Engineer: The target is the recombination-associated protein RdgC from Enterobacteriaceae.

Target sequence: MFKHWKNITIYKLSREADLTHLEDKKKMILFTPCGSQDMAKFGFVSPFGDNSEVIAMHGNGFILVEAKRETKILPPPVIQRAIQEKIEKLEQEQARKLKKTEKDSLKDQVLHSLLPRAFSKFSVIQAIYDGSTKRIYINASARQAEDMLALMRKSLGSLPVVPLRALLNK

Starting minibinder: MTDQERFDNTIDLLQHFRDNPDLQFGSTVEVELKSGNEIRLHMTEDEDGSITVSVELLKPGNN

The predicted pose of the binder on its target:
Amino acid sequence: MFKHWKNITIYKLSREADLTHLEDKKKMILFTPCGSQDMAKFGFVSPFGDNSEVIAMHGNGFILVEAKRETKILPPPVIQRAIQEKIEKLEQEQARKLKKTEKDSLKDQVLHSLLPRAFSKFSVIQAIYDGSTKRIYINASARQAEDMLALMRKSLGSLPVVPLRALLNK
Amino acid sequence: MTDQERFDNTIDLLQHFRDNPDLQFGSTVEVELKSGNEIRLHMTEDEDGSITVSVELLKPGNN
Repeated sequence: MFKHWKNITIYKLSREADLTHLEDKKKMILFTPCGSQDMAKFGFVSPFGDNSEVIAMHGNGFILVEAKRETKILPPPVIQRAIQEKIEKLEQEQARKLKKTEKDSLKDQVLHSLLPRAFSKFSVIQAIYDGSTKRIYINASARQAEDMLALMRKSLGSLPVVPLRALLNK
Repeated sequence: MTDQERFDNTIDLLQHFRDNPDLQFGSTVEVELKSGNEIRLHMTEDEDGSITVSVELLKPGNN
């Protein structure tokens, strides 16, 4: 949605690159939802919605692509409380204190049990390539924009860009 | 709003970056988009000299 273009990070191609493959769904790393043990997923989606096979939007010499991120929400206090509850239960059942190695194993078990129950946070990043200026505009902070560039590089094979720099008077 | 309309509005915004030389030098400009929205574009220079643009809605258009 357009209202999410409030912060824009700008890059420029540093040499010629073939961005015609942004349209090729077979080359683009597509979003798939987190499985039961996945902490995060990131991949391209159709800018026209989930029912469209079209992976890029075109207009006036611009090409838009969209990526979706799913991240599991597991706050540290929730994890710590669950670990402590398991420790207390086992210490009561076995009438003894658990060793450090046993507690570390319980931490892994807790994470394995919590991940499928965790809610997901979703976010969307859009990138627009302008063929006339060789610029790439990303609707994200610089850190998030680098994640989008990495996804594009993995899909295209190459994406030689530099951040667009301010041009100061000499 | 349709997906095409959203894209067209975004393109209108980005054409102001293409056509406005003041945005290339870390300046602030106020523009009216084809939608009727009045916006402020503020170019931010990061620590390494990179340019980021912030978009602020000043006045909504009719749509």

Analyst: Every structure and effect on binding here is a computed prediction, presumably a reasonable guess, and none is measured.

Engineer: The first variant changes the binder's N to D at position 9, in helix 1, where the asparagine rests against target F2. What happens?

Analyst: Predicted binding is much stronger, and this variant becomes the incumbent. D9 has no lasting contact with the target, but binder F7 gains target F62 and I128, and binder F17 gains target I10, while a few other contacts disappear. The helix may settle better, though the contacts at position 9 do not explain why.

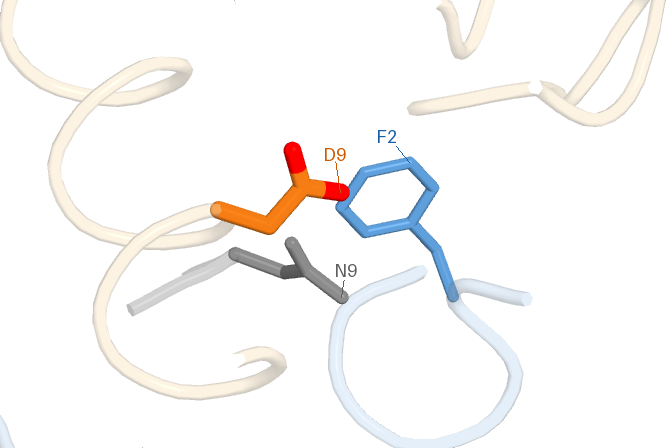
N to D at binder position 9 beside target F2, with the old side chain gray, the new one orange and the target blue. The close-ups each come from a single predicted structure, whose polar contacts are dashed; the text goes by what most predictions agree on, which may be fewer bonds.

Engineer: What about D to L at position 9 with I to M at position 11? D9 has no steady partner, while I11 lies against target G59 and F62.

Analyst: The modelled interaction gets weaker, so the incumbent stays. L9 finds no partner either, and M11 keeps only target F62. Binder F7 loses target H58, F62 and L64, which may outweigh new contacts made by binder F17 and R18. Neither substitution can be blamed alone.

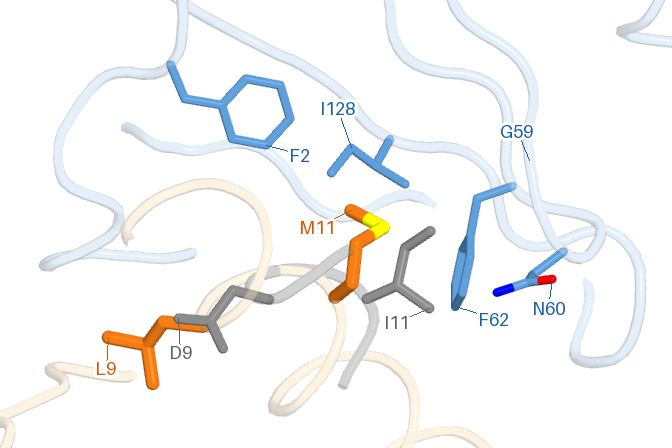
I to M at position 11 and D to L at position 9, with target F2, G59, N60, F62 and I128.

Engineer: Take V to Q at position 53, in strand 3. The valine's backbone hydrogen-bonds to that of target I8.

Analyst: Predicted binding is greatly reduced, and the variant is dropped. It has no reliable placement on the target, so its contacts cannot be read. Valine suits a strand and tolerates burial, and a longer, polar glutamine plausibly disturbs the pairing between the two proteins.

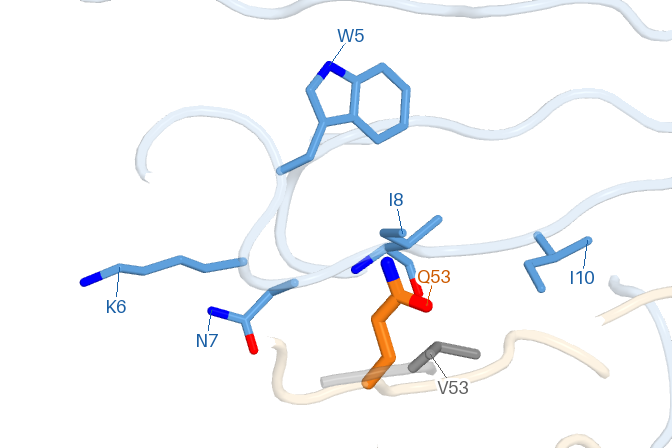
V to Q at position 53, laid onto the earlier design's pose, with target W5, K6, N7, I8 and I10.

Engineer: Next come Q to R at position 15 and S to I at position 50. In the helix, Q15 contacts target F62; in strand 3, S50 only grazes target T9 and P163.

Analyst: The predicted effect is positive, and both are carried forward. R15 still meets target F62, I50 sits against target P163, and binder R6 and D9 pick up target M1. A branched hydrophobic side chain probably covers the proline ring better than serine does, but the two substitutions are not separated here.

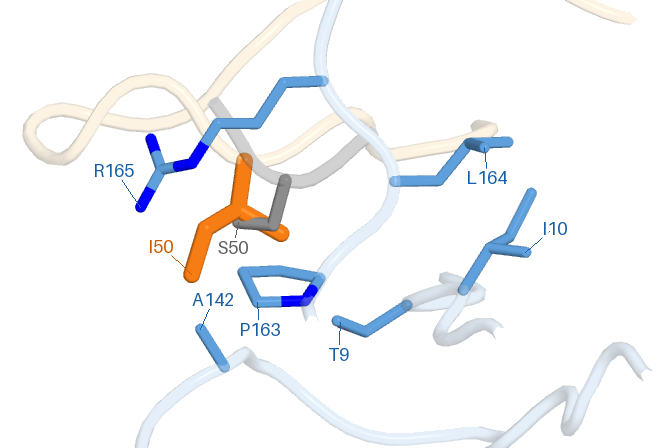
S to I at position 50, with target residues including T9, A142 and P163.

Engineer: How do F to K at position 17 and I to W at position 50 fare? F17 reaches from the helix to target I10 and Y137, and I50 touches target P163.

Analyst: The pair is predicted to be very harmful, and the incumbent stands. No trustworthy bound arrangement emerges. Lysine may bring a charge into a hydrophobic patch, tryptophan may be too bulky for its site, or both.

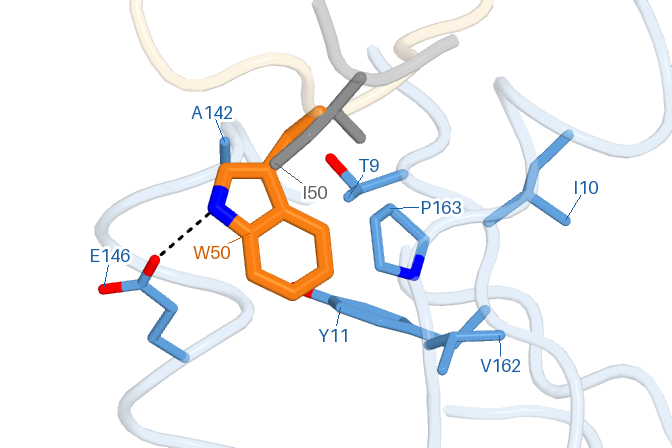
I to W at position 50, with target residues including T9, Y11, A142, E146 and P163.

Engineer: Consider F to I at position 17 with F to P at position 25. F17 leans on target I10 and Y137, and F25, in a loop, on target A166 and K170.

Analyst: Predicted binding is improved, making this the incumbent. I17 only brushes target I8, I10 and Y137, and P25 hardly reaches target R165. Elsewhere, binder E45 gains a salt bridge to target R165, binder I50 adds target A142, and binder I51 moves its backbone hydrogen bond from target L164 to I10. Smaller side chains may let the strands sit differently, though neither substitution earns the credit alone.

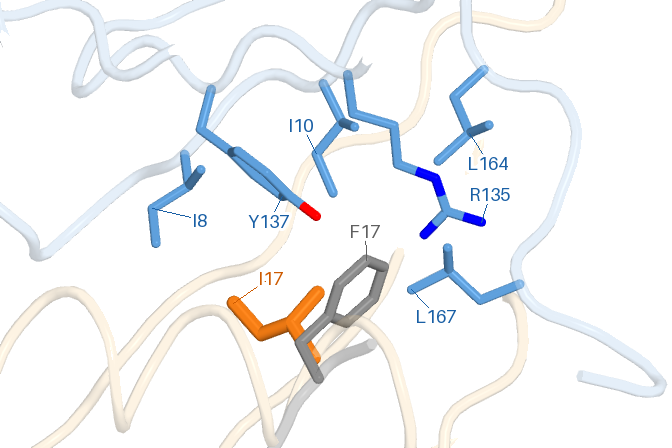
F to I at position 17, with target residues including I8, I10 and Y137.

Engineer: Now I to V at position 50 and L to K at position 57. I50 contacts target A142 and P163; L57, further along strand 3, has no regular partner.

Analyst: Predicted binding is essentially unchanged, so neither is kept. V50 holds target P163 but loses A142, and K57 stays unengaged. The shorter branched side chain seems sufficient.

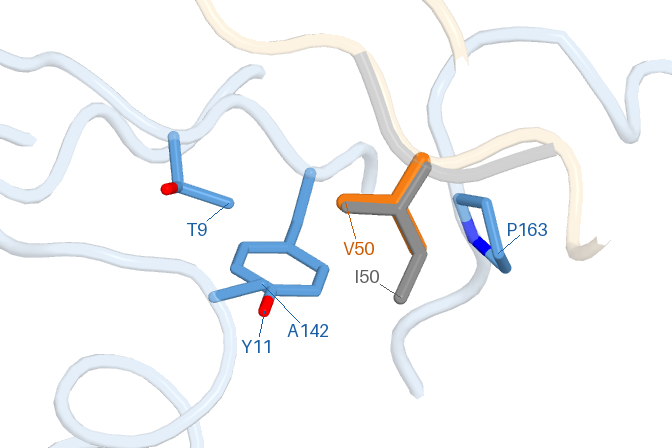
I to V at position 50, with target T9, Y11, A142 and P163.

Engineer: And S to E at position 54? That strand serine lightly touches target K6 and N7.

Analyst: The predicted effect is neutral, and the incumbent remains. E54 touches the same pair just as lightly, while binder V55 gains target M1. No salt bridge forms with the nearby lysine, which may be why the charge adds nothing.

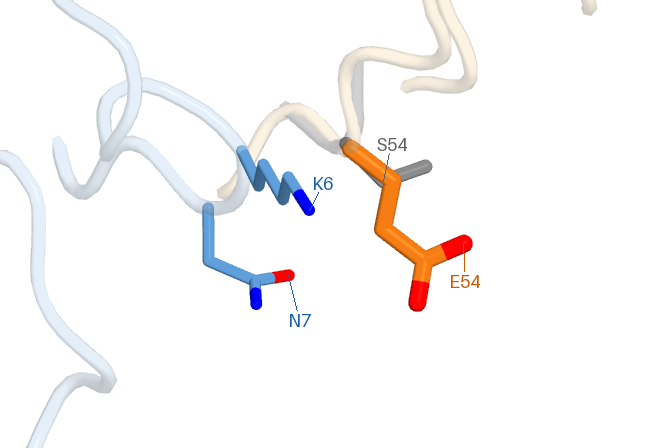
S to E at position 54, with target K6 and N7.

Engineer: In the helix, take L to E at position 14 and R to E at position 18. L14 nestles among target W5, F62, I128 and Y137. R18 forms a salt bridge with target D130, hydrogen-bonds to S132 and lies against T133.

Analyst: The modelled interaction gets far weaker, and both are discarded. E14 retains only target I128 and Y137. E18 touches target T133 and R135 but puts its negative charge near D130. Burying a carboxylate and turning attraction into repulsion are both likely costs, in unknown proportions.

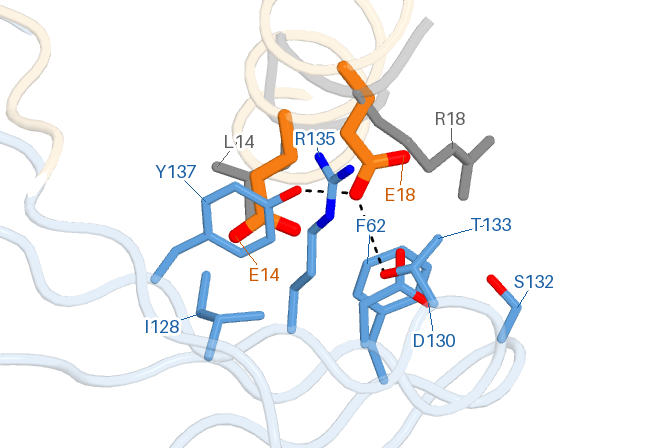
R to E at position 18 and L to E at position 14, with target residues including F62, I128, D130, S132 and Y137.

Engineer: What does I to V at position 50 do alone, given the isoleucine's contacts with target A142 and P163?

Analyst: It is predicted to be harmless, with no gain, so I50 stays. Valine again keeps only target P163, suggesting that the reach to A142 matters little.

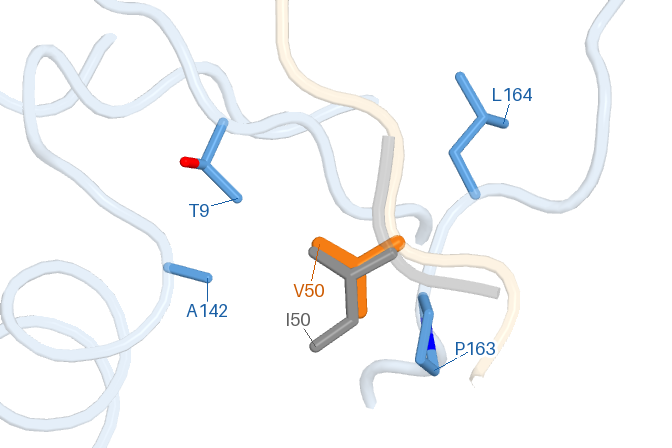
I to V at position 50, with target T9, A142, P163 and L164.

Engineer: Next are D to T at position 9 and V to A at position 55. D9 has no stable contact. V55, in strand 3, pairs its backbone with target K6 and rests on K6 and I8.

Analyst: Predicted binding stays about level, and the incumbent holds. A55 loses the packing but preserves the backbone bond, which may be what counts there. T9 has no steady partner, so the earlier gain at position 9 apparently does not require a negative charge.

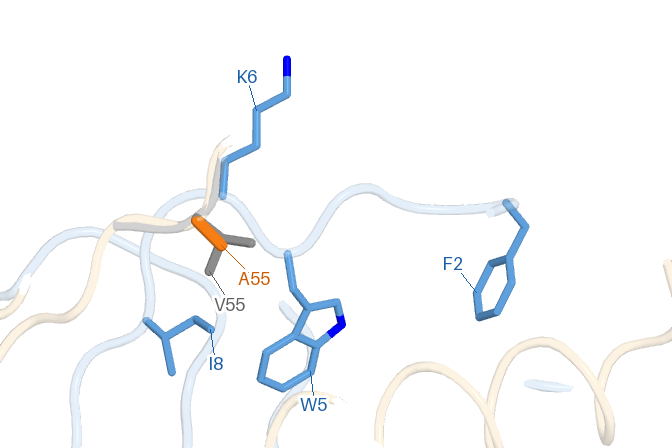
V to A at position 55, with target F2, W5, K6 and I8.

Engineer: What of Q to P at position 24 with I to V at position 51? Q24 is an unengaged loop residue. I51 shares a backbone hydrogen bond with target I10 and contacts L164 and R165.

Analyst: The modelled interaction is about as strong as before, and neither is adopted. P24 remains unengaged and V51 reproduces the isoleucine's contacts, which probably explains the tolerance.

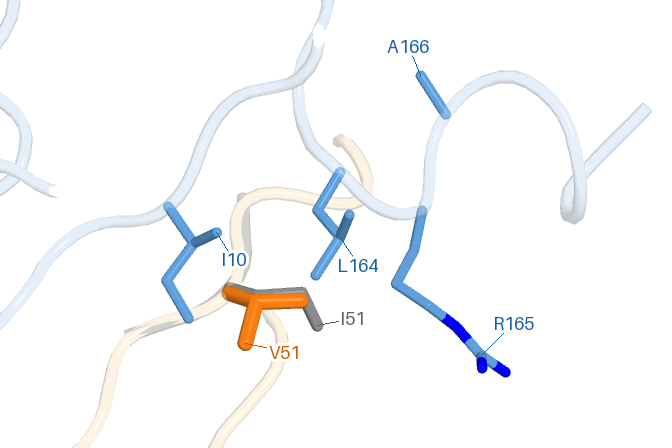
I to V at position 51, with target I10, L164, R165 and A166.

Engineer: And M to S at position 1? The binder's first residue just skims the target's own M1.

Analyst: Predicted binding hardly moves, so the methionine stays. Serine makes no persistent contact, and this end of the binder seems to contribute little.

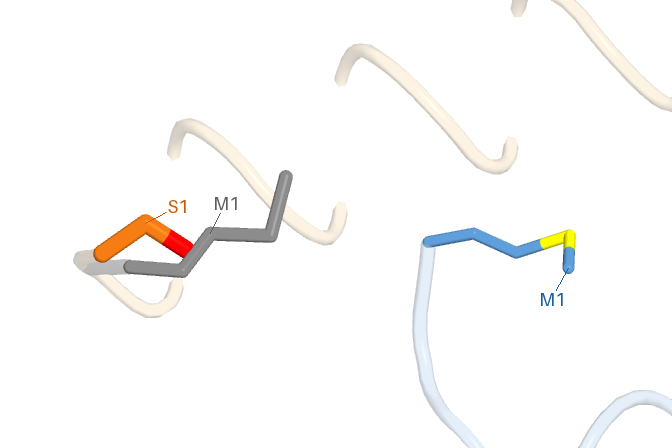
M to S at binder position 1, with target M1.

Engineer: Suppose I to V at position 50 comes with I to V at position 51. I50 meets target A142 and P163, while I51 meets target L164 and R165 and bonds to the backbone of I10.

Analyst: Together they have a neutral predicted effect, leaving the incumbent in place. V50 gives up target A142, V51 keeps its partners, and binder P25 settles against target R165. Valine's preference for strands probably preserves the pairing.

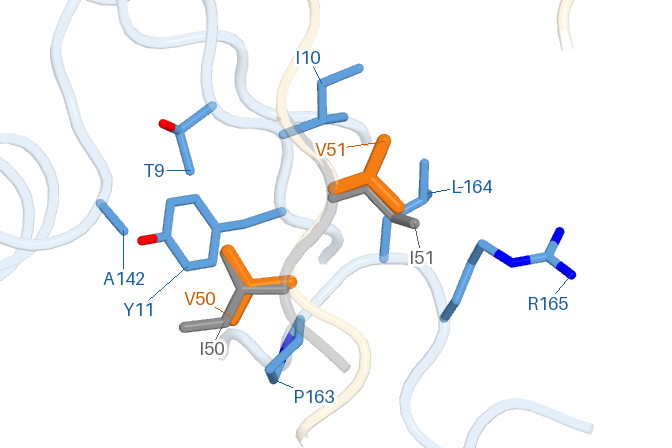
I to V at positions 50 and 51, with target residues including I10, A142, P163, L164 and R165.

Engineer: Back in the helix, how about D to M at position 3 and T to L at position 10? D3 is in faint contact with target P47, F48 and M57, and T10 sits on target W5.

Analyst: Predicted binding is much the same, and neither is retained. M3 lies against target F48 and M57, and L10 touches target W5 and I128. However, binder F7 loses target I128, so some packing may simply be redistributed.

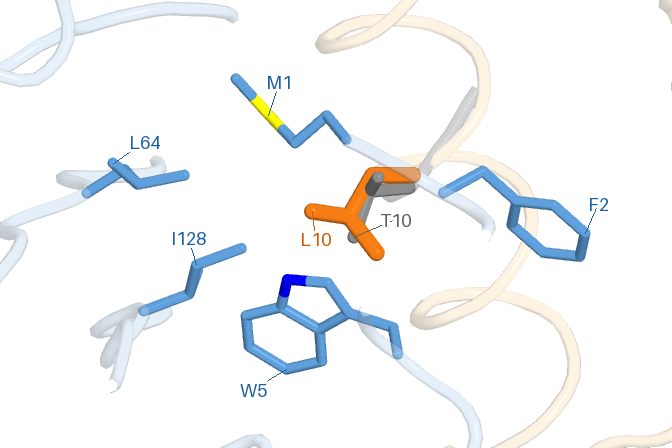
T to L at position 10, with target M1, F2, W5, L64 and I128.

Engineer: Take I to A at position 51, where the side chain contacts target L164 and R165 and the backbone pairs with target I10.

Analyst: This is predicted to be neither helpful nor harmful, and I51 stays. Alanine sheds both packing contacts but keeps the hydrogen bond. As at binder position 55, the backbone appears to matter more than the side chain.

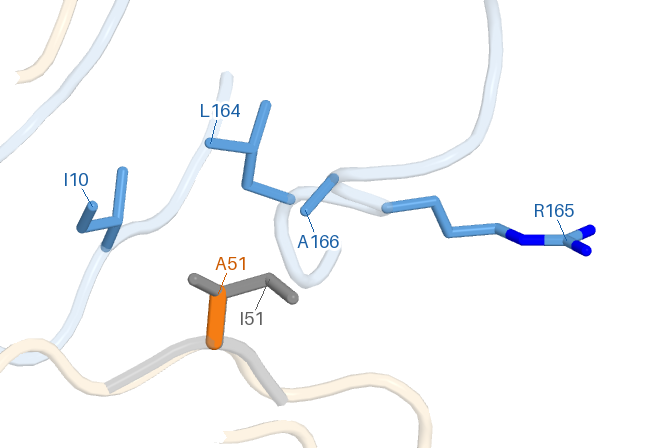
I to A at position 51, with target I10, L164, R165 and A166.

Engineer: What follows from E to A at position 45? This strand 2 glutamate lies along target R165 and forms a salt bridge with it.

Analyst: The modelled interaction is about equally strong, so the incumbent continues. A45 merely grazes target A166. Binder I51 switches its backbone bond from target I10 to L164, and binder D48 and G49 gain backbone bonds to target R165 and A166, respectively. That alternative pairing may offset the lost salt bridge.

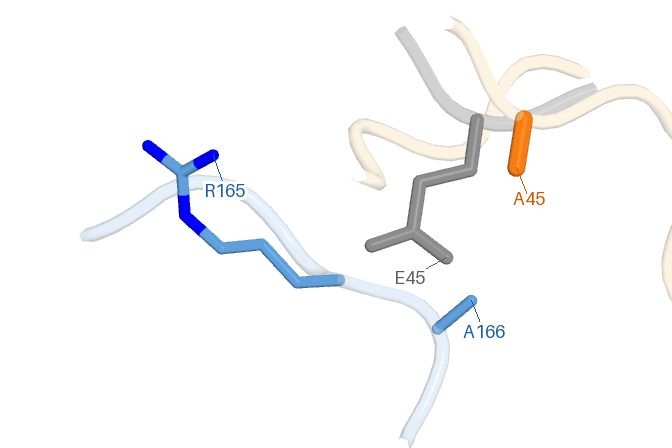
E to A at position 45, with target R165 and A166.

Engineer: Consider L to M at position 13 with L to V at position 57. L13, in the helix, brushes target W5 and I8, and L57 has no consistent contact.

Analyst: Predicted binding is effectively unchanged, and neither is carried forward. M13 rests on target I8, while V57 has no partner. Both seem to be conservative exchanges at the margin of the interface.

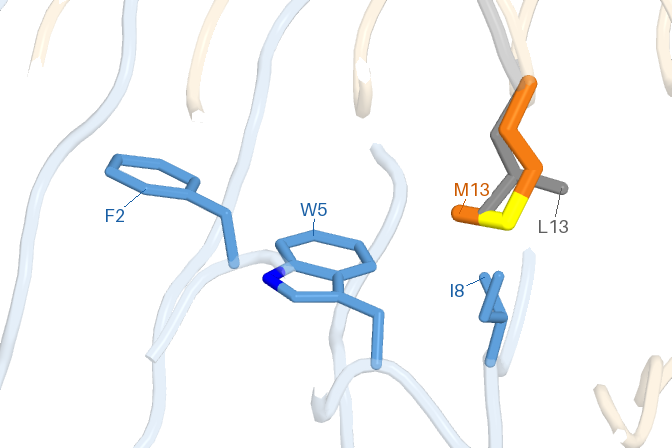
L to M at position 13, with target F2, W5 and I8.

Engineer: Which design is best overall?

Analyst: The incumbent, whose predicted binding is far stronger than the starting design's. It carries N to D at position 9, Q to R at position 15, F to I at position 17, F to P at position 25 and S to I at position 50.

Final sequence: MTDQERFDDTIDLLRHIRDNPDLQPGSTVEVELKSGNEIRLHMTEDEDGIITVSVELLKPGNN

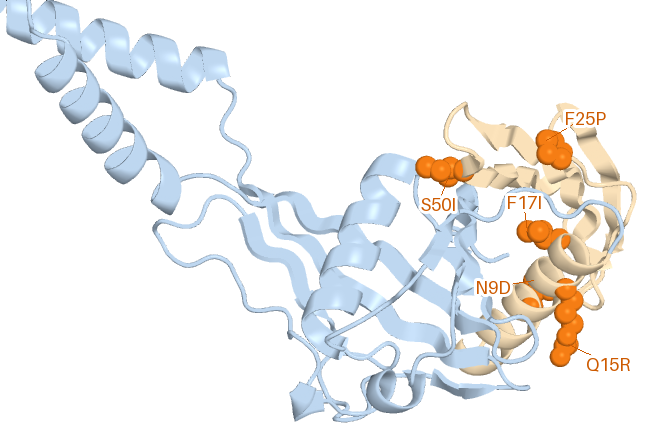
The whole final complex, with the target pale blue, the binder pale orange and side chains that differ from the start as orange spheres.

Engineer: What does this target want from a binder?

Analyst: The predictions favor a hydrophobic helix face alongside a paired strand. On the helix, binder F7, I11 and L14, assisted by T10, cover the target patch around W5, F62, L64, I128 and Y137. At its edge, binder R18 supplies a positive charge for target D130.

On the strand, binder positions 51, 53 and 55 pair with the backbones of target I10, I8 and K6. Positions 51 and 55 each tolerate alanine, whereas position 53 favors valine over glutamine. Binder position 50 suits isoleucine or valine against target P163, and the salt bridge from binder E45 appears dispensable.

Besides glutamine at binder position 53, the predictions disfavor glutamates at 14 and 18 together, lysine at 17 with tryptophan at 50, and, less severely, leucine at 9 with methionine at 11. Extra hydrophobic contact at the margins brings no clear predicted gain.